# Refining a nanobody against phosphocarrier protein HPr

The target is the phosphocarrier protein HPr from Bacillota.

Target sequence: MQKLTYKVKKMVGIHARPASALAQFARMYQSDIKLYCQNRCANAKRMVEIMELSIHKDEEILFEICGEDECRVVKALQQYCHSYL

Starting nanobody, numbered sequentially along the chain: QVQLVESGGGSVQAGGSLRLSCAASGKIGGFMLMGWFRQAPGKEREGVAALVVVPGETYYADSVKGRFTVSLDNAKNTVYLQMNSLKPEDTALYYCAASETFSRDALRPENYAYWGQGTQVTVSA

Predicted starting complex, target first:
């Protein structure tokens, strides 16, 4: 299991378009990816679940990654967060 | 205001090489896809090569695989297309394109919102 925390900086909220982009990115990988905000959980591969977290700028999010490619996924998500979130 | 400016087009004989460049300006973060498309006279615009900016994964049309290489210089906001072993069939107007959204269908023009003006590539037999 790998974990990544990140404070959202680049957007006011993770609504339909950012949620769709994140879900499609996560679907590139074999690992299960869970996304937490304020102790609520979403499957990061499911756009609707991400939107239901109602993530806003300056909120801290947590990814939990588990699978064969989890080390590759955590590195890719670090880059993703820095570039887009 | 986003601008994409292509350069590097020209005429070469079959078997030759060209390197296309596309400089992006006016953008503050956010491109997720960058790609090269081409349109020959009387044909539909087709995807040639594309790059997912993070983590850098590349996609190629079957007709160019092994001959063309797409790459990105993040420091310069410039995407390149190295074209080797050129054939007369590669003659076309080549376009740089970019998207602020992600799609695994990276060679589909419909997934791109920003387009350059195009640069002509002509390959003689």
């Amino acid at each position: 299991m790998q974990k990544l925390t990140y404070k959202v900086k680049k957007m006011v909220g993770i609504h339909a378009r950012p949620a769709s982009a994140l879900a499609q990115f996560a679907r590139m990988y074999q690992s299960d990816i869970k996304l937490y905000c304020q102790n609520r959980c979403a499957n990061a591969k499911r756009m609707v679940e991400i939107m239901e977290l109602s993530i806003h700028k300056d909120e801290e999010i947590l990814f939990e990654i588990c699978g064969e490619d989890e080390c590759r996924v955590v590195k890719a998500l670090q880059q993703y967060c820095h570039s887009y979130l | 205001q986003v601008q994409l400016v292509e350069s590097g087009g020209g005429s070469v004989q079959a078997g030759g090489s060209l390197r296309l460049s596309c400089a992006a300006s006016g953008k503050i973060g956010g491109f997720m896809l960058m790609g090269w498309f081409r349109q020959a006279p009387g044909k539909e615009r087709e995807g040639v090569a594309a790059l997912v900016v993070v983590p850098g994964e590349t996609y190629y049309a079957d007709s160019v695989k092994g001959r063309f290489t797409v790459s990105l210089d993040n420091a310069k906001n410039t995407v390149y297309l190295q074209m080797n072993s050129l054939k007369p069939e590669d003659t076309a107007l080549y376009y740089c394109a970019a998207s602020e959204t992600f799609s695994r269908d990276a060679l589909r023009p419909e997934n791109y919102a920003y387009w350059g003006q195009g640069t002509q590539v002509t390959v003689s037999a």

Every structure and binding outcome described here comes from computational prediction, not from measurement.

## 1. Val54 to Phe

With the starting nanobody as the baseline, the first mutant changes Val54 to Phe in CDR2. The valine rests against the target's Gln79, Tyr80 and Tyr84.

The change seems to hurt predicted binding badly. No reliable bound pose emerges, possibly because an aromatic ring needs more room than this helical surface allows.

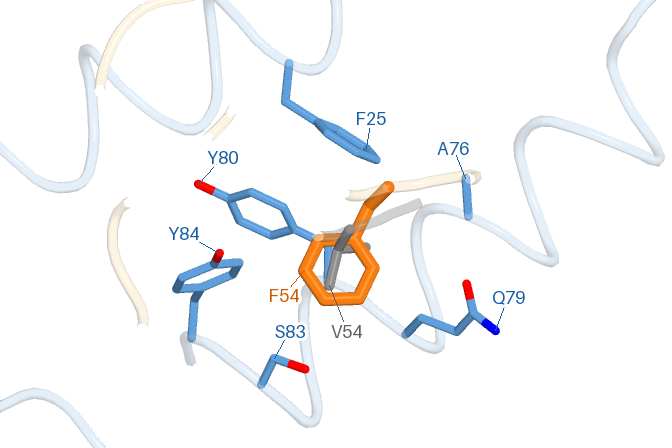
Val54 to Phe, with the old side chain in gray, the new one in orange and target residues, including Gln79, Tyr80 and Tyr84, in blue. In every panel, a dashed line is a polar contact in that particular model; the text goes by what most predictions agree on, which may be fewer bonds.

## 2. Ser103 to Ala

In CDR3, Ser103 to Ala removes the hydroxyl from a residue that only grazes the target's Gln24.

The predicted effect on binding is negative. The mutant cannot be placed on HPr with confidence, and the serine's faint contact does not explain why.

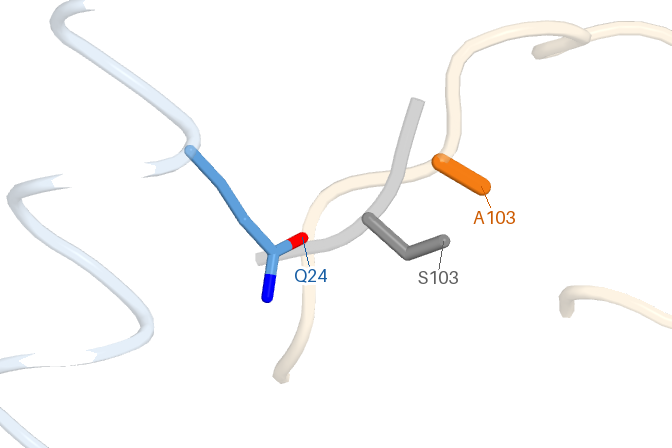
Ser103 to Ala, beside the target's Gln24.

## 3. Val53 to Ala and Phe102 to Tyr

This mutant combines Val53 to Ala with Phe102 to Tyr. Val53 just brushes the target's Tyr84. Phe102 lies against the target's Gln24, Phe25 and Met28, and its backbone hydrogen-bonds to Gln24.

What the pair does, basically, is sharply reduce predicted binding. No dependable complex results. The added hydroxyl may suit the greasy Phe25 and Met28 poorly, but either replacement could be responsible.

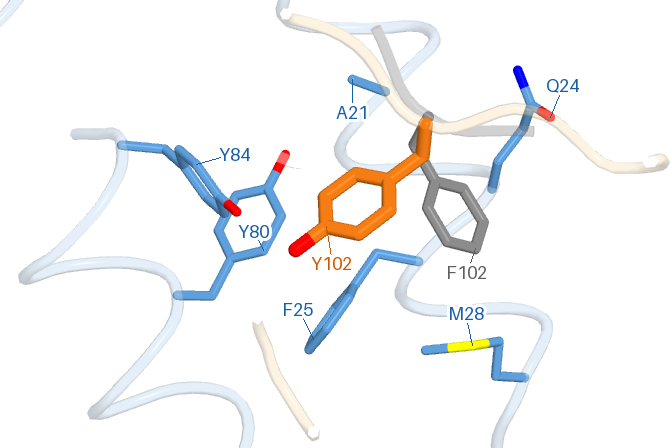
Phe102 to Tyr, overlaid on the baseline pose near the target's Gln24, Phe25 and Met28.

## 4. Glu57 to Lys

Glu57 to Lys reverses a charge in CDR2, where the glutamate makes only glancing contact with the target's Met28.

Summed up briefly, the prediction is much worse. The nanobody's placement becomes uncertain. A light touch on methionine cannot account for that, though the position may prefer a negative charge.

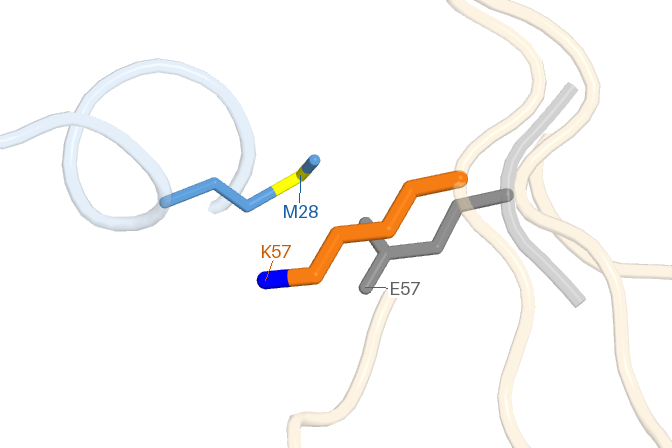
Glu57 to Lys, beside the target's Met28.

## 5. Phe102 to Tyr

Here Phe102 to Tyr appears alone, adding a hydroxyl to the ring that meets the target's Gln24, Phe25 and Met28.

The computed verdict on this replacement is that it destabilizes binding. It yields no trustworthy pose, consistent with the cost of burying a polar group without a partner. The loss is smaller than in mutant 3, suggesting that Val53 to Ala adds harm there.

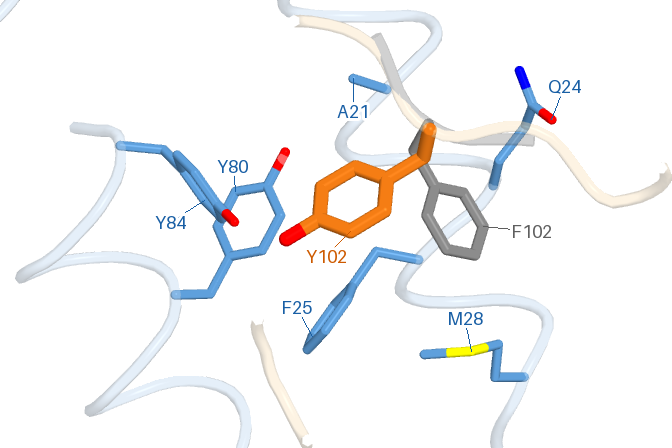
Phe102 to Tyr, laid onto the baseline pose among the target's Gln24, Phe25, Met28 and Tyr80.

## 6. Gly30 to Arg and Ser103 to Val

Gly30 to Arg in CDR1 accompanies Ser103 to Val in CDR3. The glycine skims the target's Tyr84, and the serine skims its Gln24.

When both are introduced, the complex is predicted to be far weaker, with no well-defined arrangement. Glycine permits backbone shapes that arginine resists, and valine also restricts a loop, but the two effects cannot be separated.

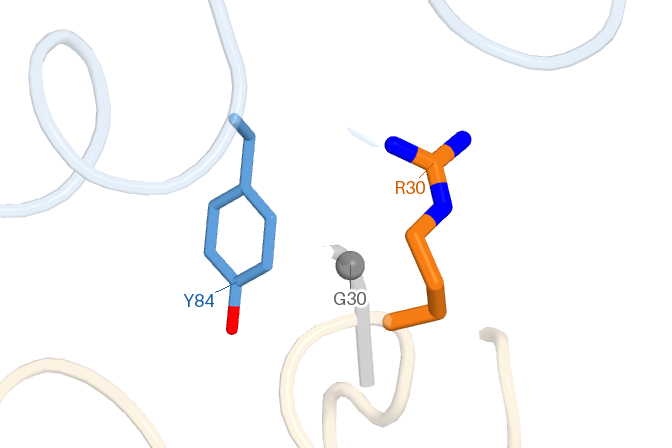
Gly30 to Arg, beside the target's Tyr84.

## 7. Pro55 to Thr

Pro55 to Thr exchanges a rigid CDR2 residue for a small, branched one. The proline lightly touches the target's Phe25, Met28, Tyr29 and Gln79.

The change seems to help predicted binding greatly, and this mutant becomes the baseline. Thr55 settles against the target's Phe25 and Ala76, while the nanobody's Glu57 gains packing and a hydrogen bond with the target's Tyr29.

Some contacts disappear: the backbone hydrogen bond from nanobody Phe31 to target Tyr84, and the packing of nanobody Met32 and Val54 against target Ala21 and Tyr80, respectively. Removing proline probably lets the loop reseat itself, so one replacement can alter contacts well beyond its own.

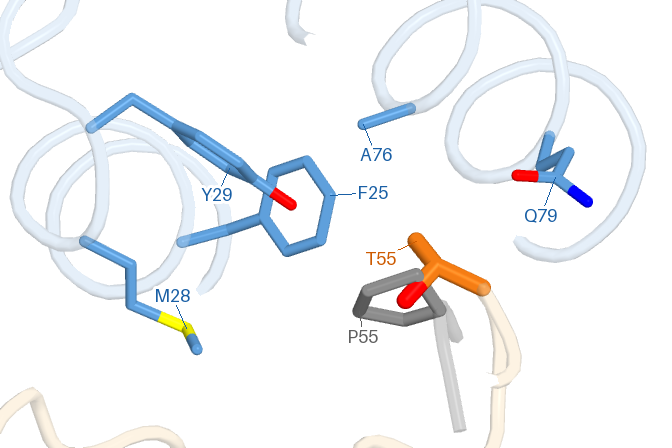
Pro55 to Thr, with the target's Phe25, Met28, Tyr29, Ala76 and Gln79.

## 8. Glu57 to Gln

On the Thr55 baseline, Glu57 to Gln keeps the side chain's size but removes its charge. The glutamate lies against the target's Tyr29 and Arg72, hydrogen-bonding to the first and forming a salt bridge with the second.

The effect on modelled binding is strongly negative, and no convincing pose remains. Because glutamine can still form hydrogen bonds, the lost pairing of charges is the likeliest cause.

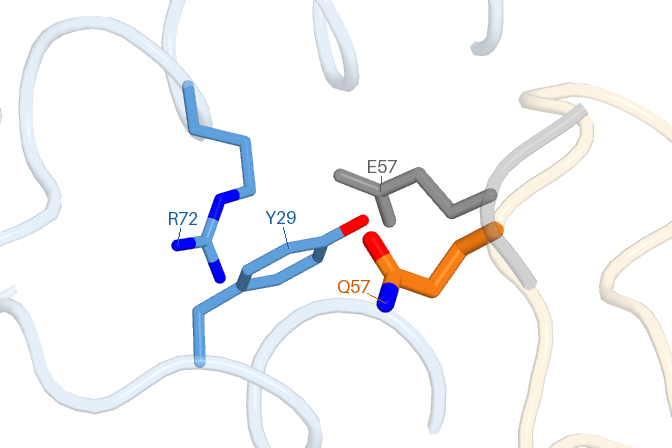
Glu57 to Gln, beside the target's Tyr29 and Arg72.

## 9. Val54 to Arg

Val54 to Arg puts a long, charged side chain where valine contacts the target's Gln79 and Tyr84.

In essence, the replacement cuts predicted binding steeply. The mutant finds no clear seat on HPr. As with phenylalanine, the site may be too confined for a large residue.

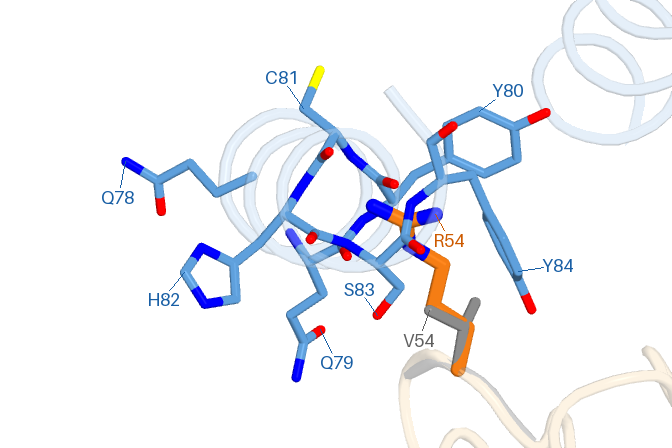
Val54 to Arg, overlaid on the baseline pose along target residues Gln78 to Tyr84.

## 10. Thr55 to Lys and Thr101 to Pro

This mutant pairs Thr55 to Lys with Thr101 to Pro. Thr55 sits against the target's Phe25 and Ala76, while Thr101, in CDR3, scarcely reaches its Gln24.

In short, the predicted result is far worse. The binding geometry is unresolved. Lysine may fit poorly on a nonpolar patch, and proline may distort CDR3, but neither is tested alone.

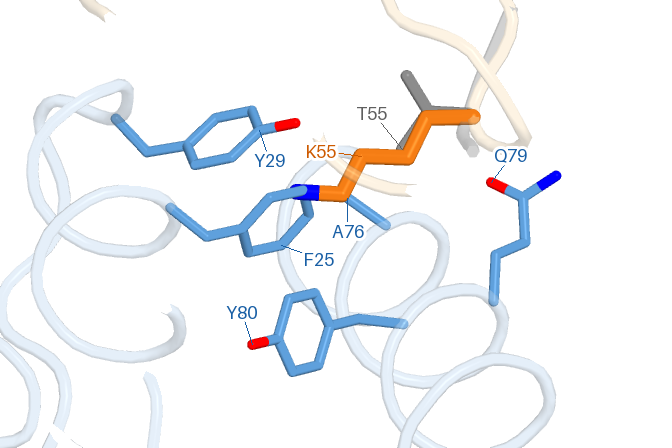
Thr55 to Lys, superimposed on the baseline pose near the target's Phe25, Tyr29 and Ala76.

## 11. Val54 to Asp and Phe102 to Met

Val54 to Asp comes with Phe102 to Met. In this baseline, the valine contacts the target's Gln79 and Tyr84, and the phenylalanine its Gln24, Phe25, Met28 and Tyr80.

The verdict from prediction is that the pair strongly destabilizes binding. No reliable contacts can be assigned. Burying a charge and losing a broad, flat ring are both plausible costs.

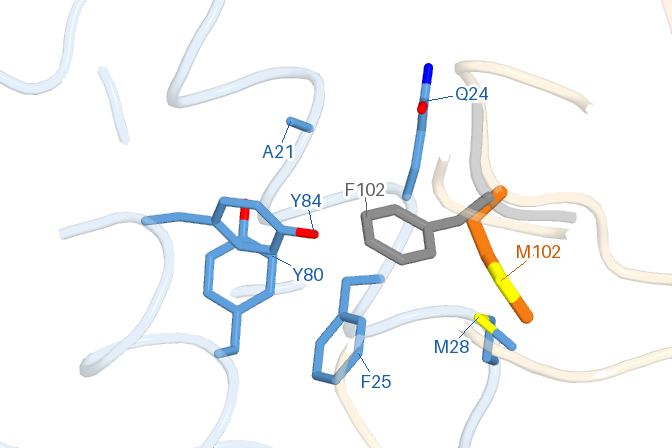
Phe102 to Met, laid onto the baseline pose by the target's Gln24, Phe25, Met28 and Tyr80.

## 12. Phe102 to Leu

Phe102 to Leu keeps a hydrophobic side chain but removes the ring that meets the target's Gln24, Phe25, Met28 and Tyr80.

When leucine is introduced, the modelled complex is much weaker and has no settled pose. Hydrophobicity alone appears insufficient: the patch probably needs the size and shape of phenylalanine too.

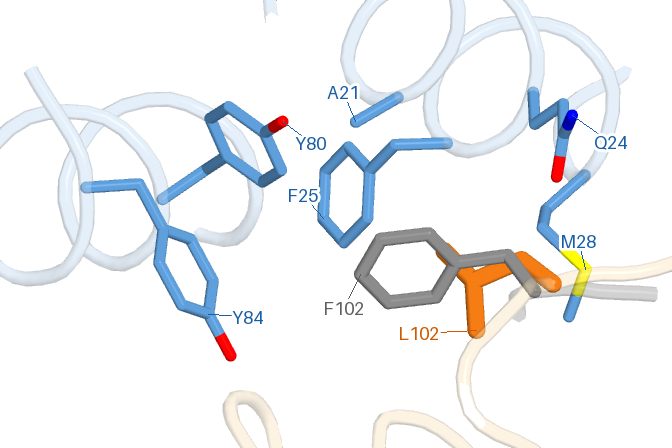
Phe102 to Leu, among the target's Gln24, Phe25, Met28 and Tyr80.

## 13. Val54 to Ser and Glu57 to Asp

Val54 to Ser makes the residue facing the target's Gln79 and Tyr84 polar. Glu57 to Asp shortens the acid that engages its Tyr29 and Arg72.

The double change seems to hurt predicted binding severely, leaving the pose in doubt. Serine may give up nonpolar packing, and aspartate may fall short of its partners, though their shares are unknown.

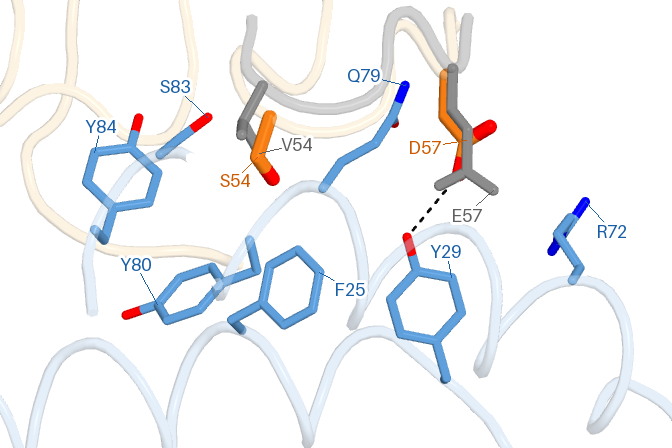
Val54 to Ser and Glu57 to Asp, with the target's Tyr29, Arg72, Gln79 and Tyr84.

## 14. Val52 to Phe and Val54 to Ile

Val52 to Phe and Val54 to Ile both enlarge nonpolar CDR2 residues. Val52 grazes the target's Met28, and Val54 rests on its Gln79 and Tyr84.

Their expected effect on binding is strongly negative. No credible docking arrangement emerges. Crowding is a reasonable guess, but the pair does not reveal whether isoleucine alone would be tolerated.

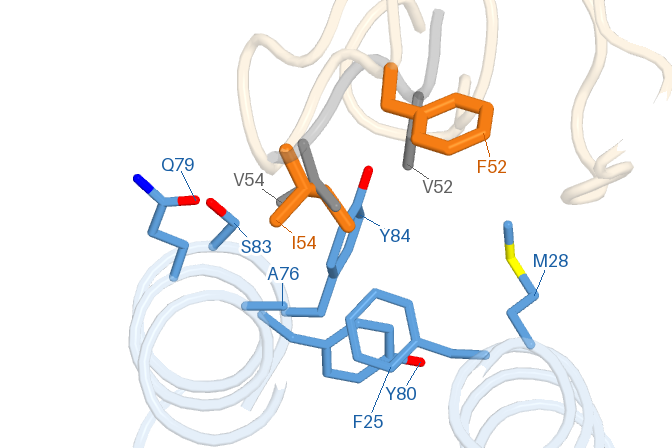
Val52 to Phe and Val54 to Ile, near the target's Met28, Gln79 and Tyr84.

## 15. Thr101 to Glu and Ser103 to Tyr

Thr101 to Glu and Ser103 to Tyr flank the nanobody's Phe102. In this baseline, the threonine makes marginal contact with the target's Gln24, and the serine with its Met28.

What the pair does, basically, is boost predicted binding, and both replacements join Thr55 in the baseline. Glu101 packs against Gln24 and hydrogen-bonds to it, and the backbone of Phe102 recovers the bond to Gln24 seen in the starting design. Tyr103 only brushes Met28. Firmer anchoring at Gln24 may explain the gain, although neither replacement can claim it alone.

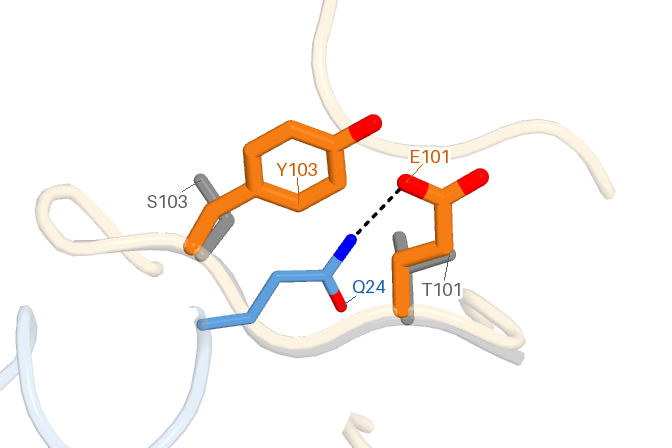
Thr101 to Glu and Ser103 to Tyr, with the target's Gln24.

## 16. Thr55 to Ile and Phe102 to Met

This mutant combines Thr55 to Ile with Phe102 to Met. Thr55 now contacts the target's Phe25, Ala76 and Gln79. Phe102 lies against its Gln24, Phe25, Met28 and Tyr80, with the backbone bond to Gln24 in place.

Put simply, the prediction is much worse, with no secure pose. Loss of the ring is a likely contributor, given the leucine result, but the bulk of isoleucine may also matter.

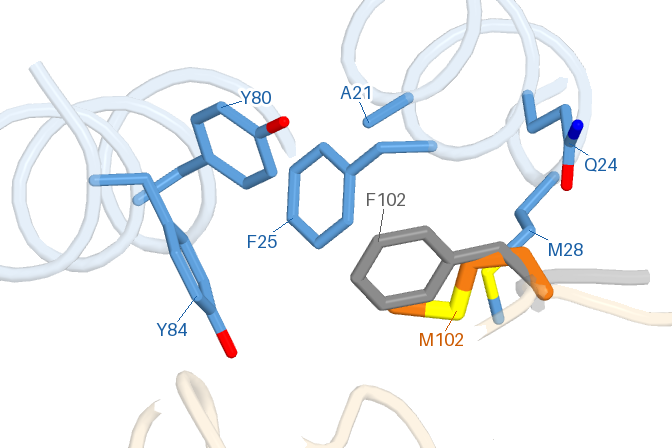
Phe102 to Met, among the target's Gln24, Phe25, Met28 and Tyr80.

## 17. Ala106 to Val

Ala106 to Val enlarges a CDR3 residue that has no consistent contact with the target.

The computed verdict is that it stabilizes binding, so it is carried forward. Val106 just reaches the target's Met28, while the nanobody's Tyr59 stops packing against that residue. These contacts do not explain the gain; valine may instead help support the loop's shape.

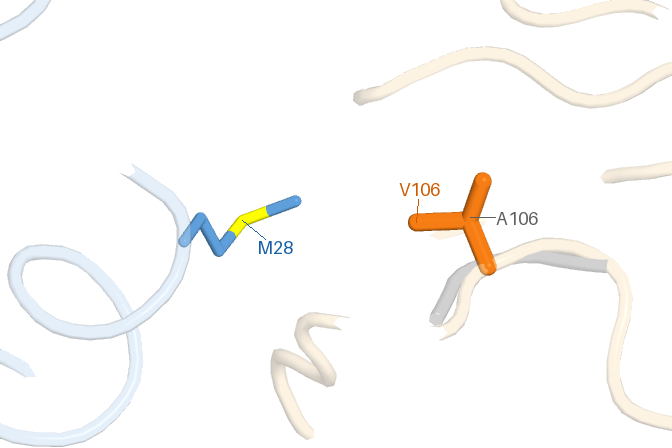
Ala106 to Val, beside the target's Met28.

## What HPr wants from a binder

The best design overall is mutant 17, which carries Pro55 to Thr, Thr101 to Glu, Ser103 to Tyr and Ala106 to Val. It is predicted to bind far better than the starting nanobody, and its interface is modelled with confidence.

Final sequence: QVQLVESGGGSVQAGGSLRLSCAASGKIGGFMLMGWFRQAPGKEREGVAALVVVTGETYYADSVKGRFTVSLDNAKNTVYLQMNSLKPEDTALYYCAASEEFYRDVLRPENYAYWGQGTQVTVSA

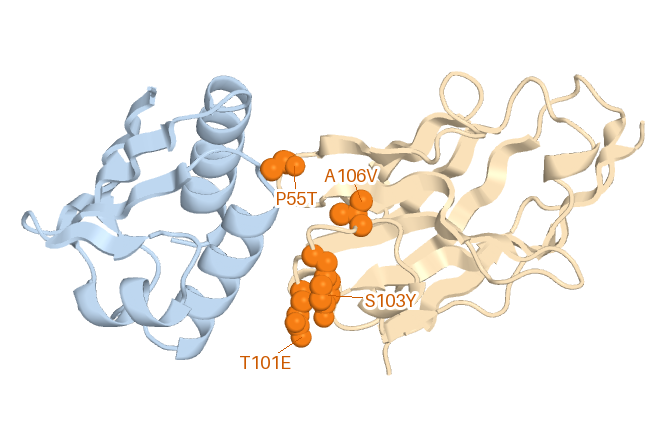
The final complex, with HPr in pale blue, the nanobody in pale orange and the side chains that differ from the start as orange spheres.

The predictions favor a binder that covers the nonpolar helical surface around the target's Phe25 and Met28, with polar anchors alongside. In CDR3, that means phenylalanine at position 102, against the target's Gln24, Phe25, Met28 and Tyr80. Glu101, favored together with Tyr103, adds a hydrogen bond to Gln24, and valine is preferred to alanine at 106.

In CDR2, the predictions favor compact side chains: valine at 54 against the target's Tyr84, and threonine at 55 against its Phe25 and Ala76. Position 57 calls for glutamate, which reaches the target's Tyr29 and Arg72. The nanobody's Val52 and Arg104 add packing on target Met28, and its Met32 rests on target Tyr84.

The clearest things to avoid are large residues at 54, a return to proline at 55, a neutralized or reversed charge at 57, tyrosine or leucine at 102, and alanine at 103. The predicted gains all come from positions that had little or no contact, while every mutant that alters an already well-packed residue fares worse.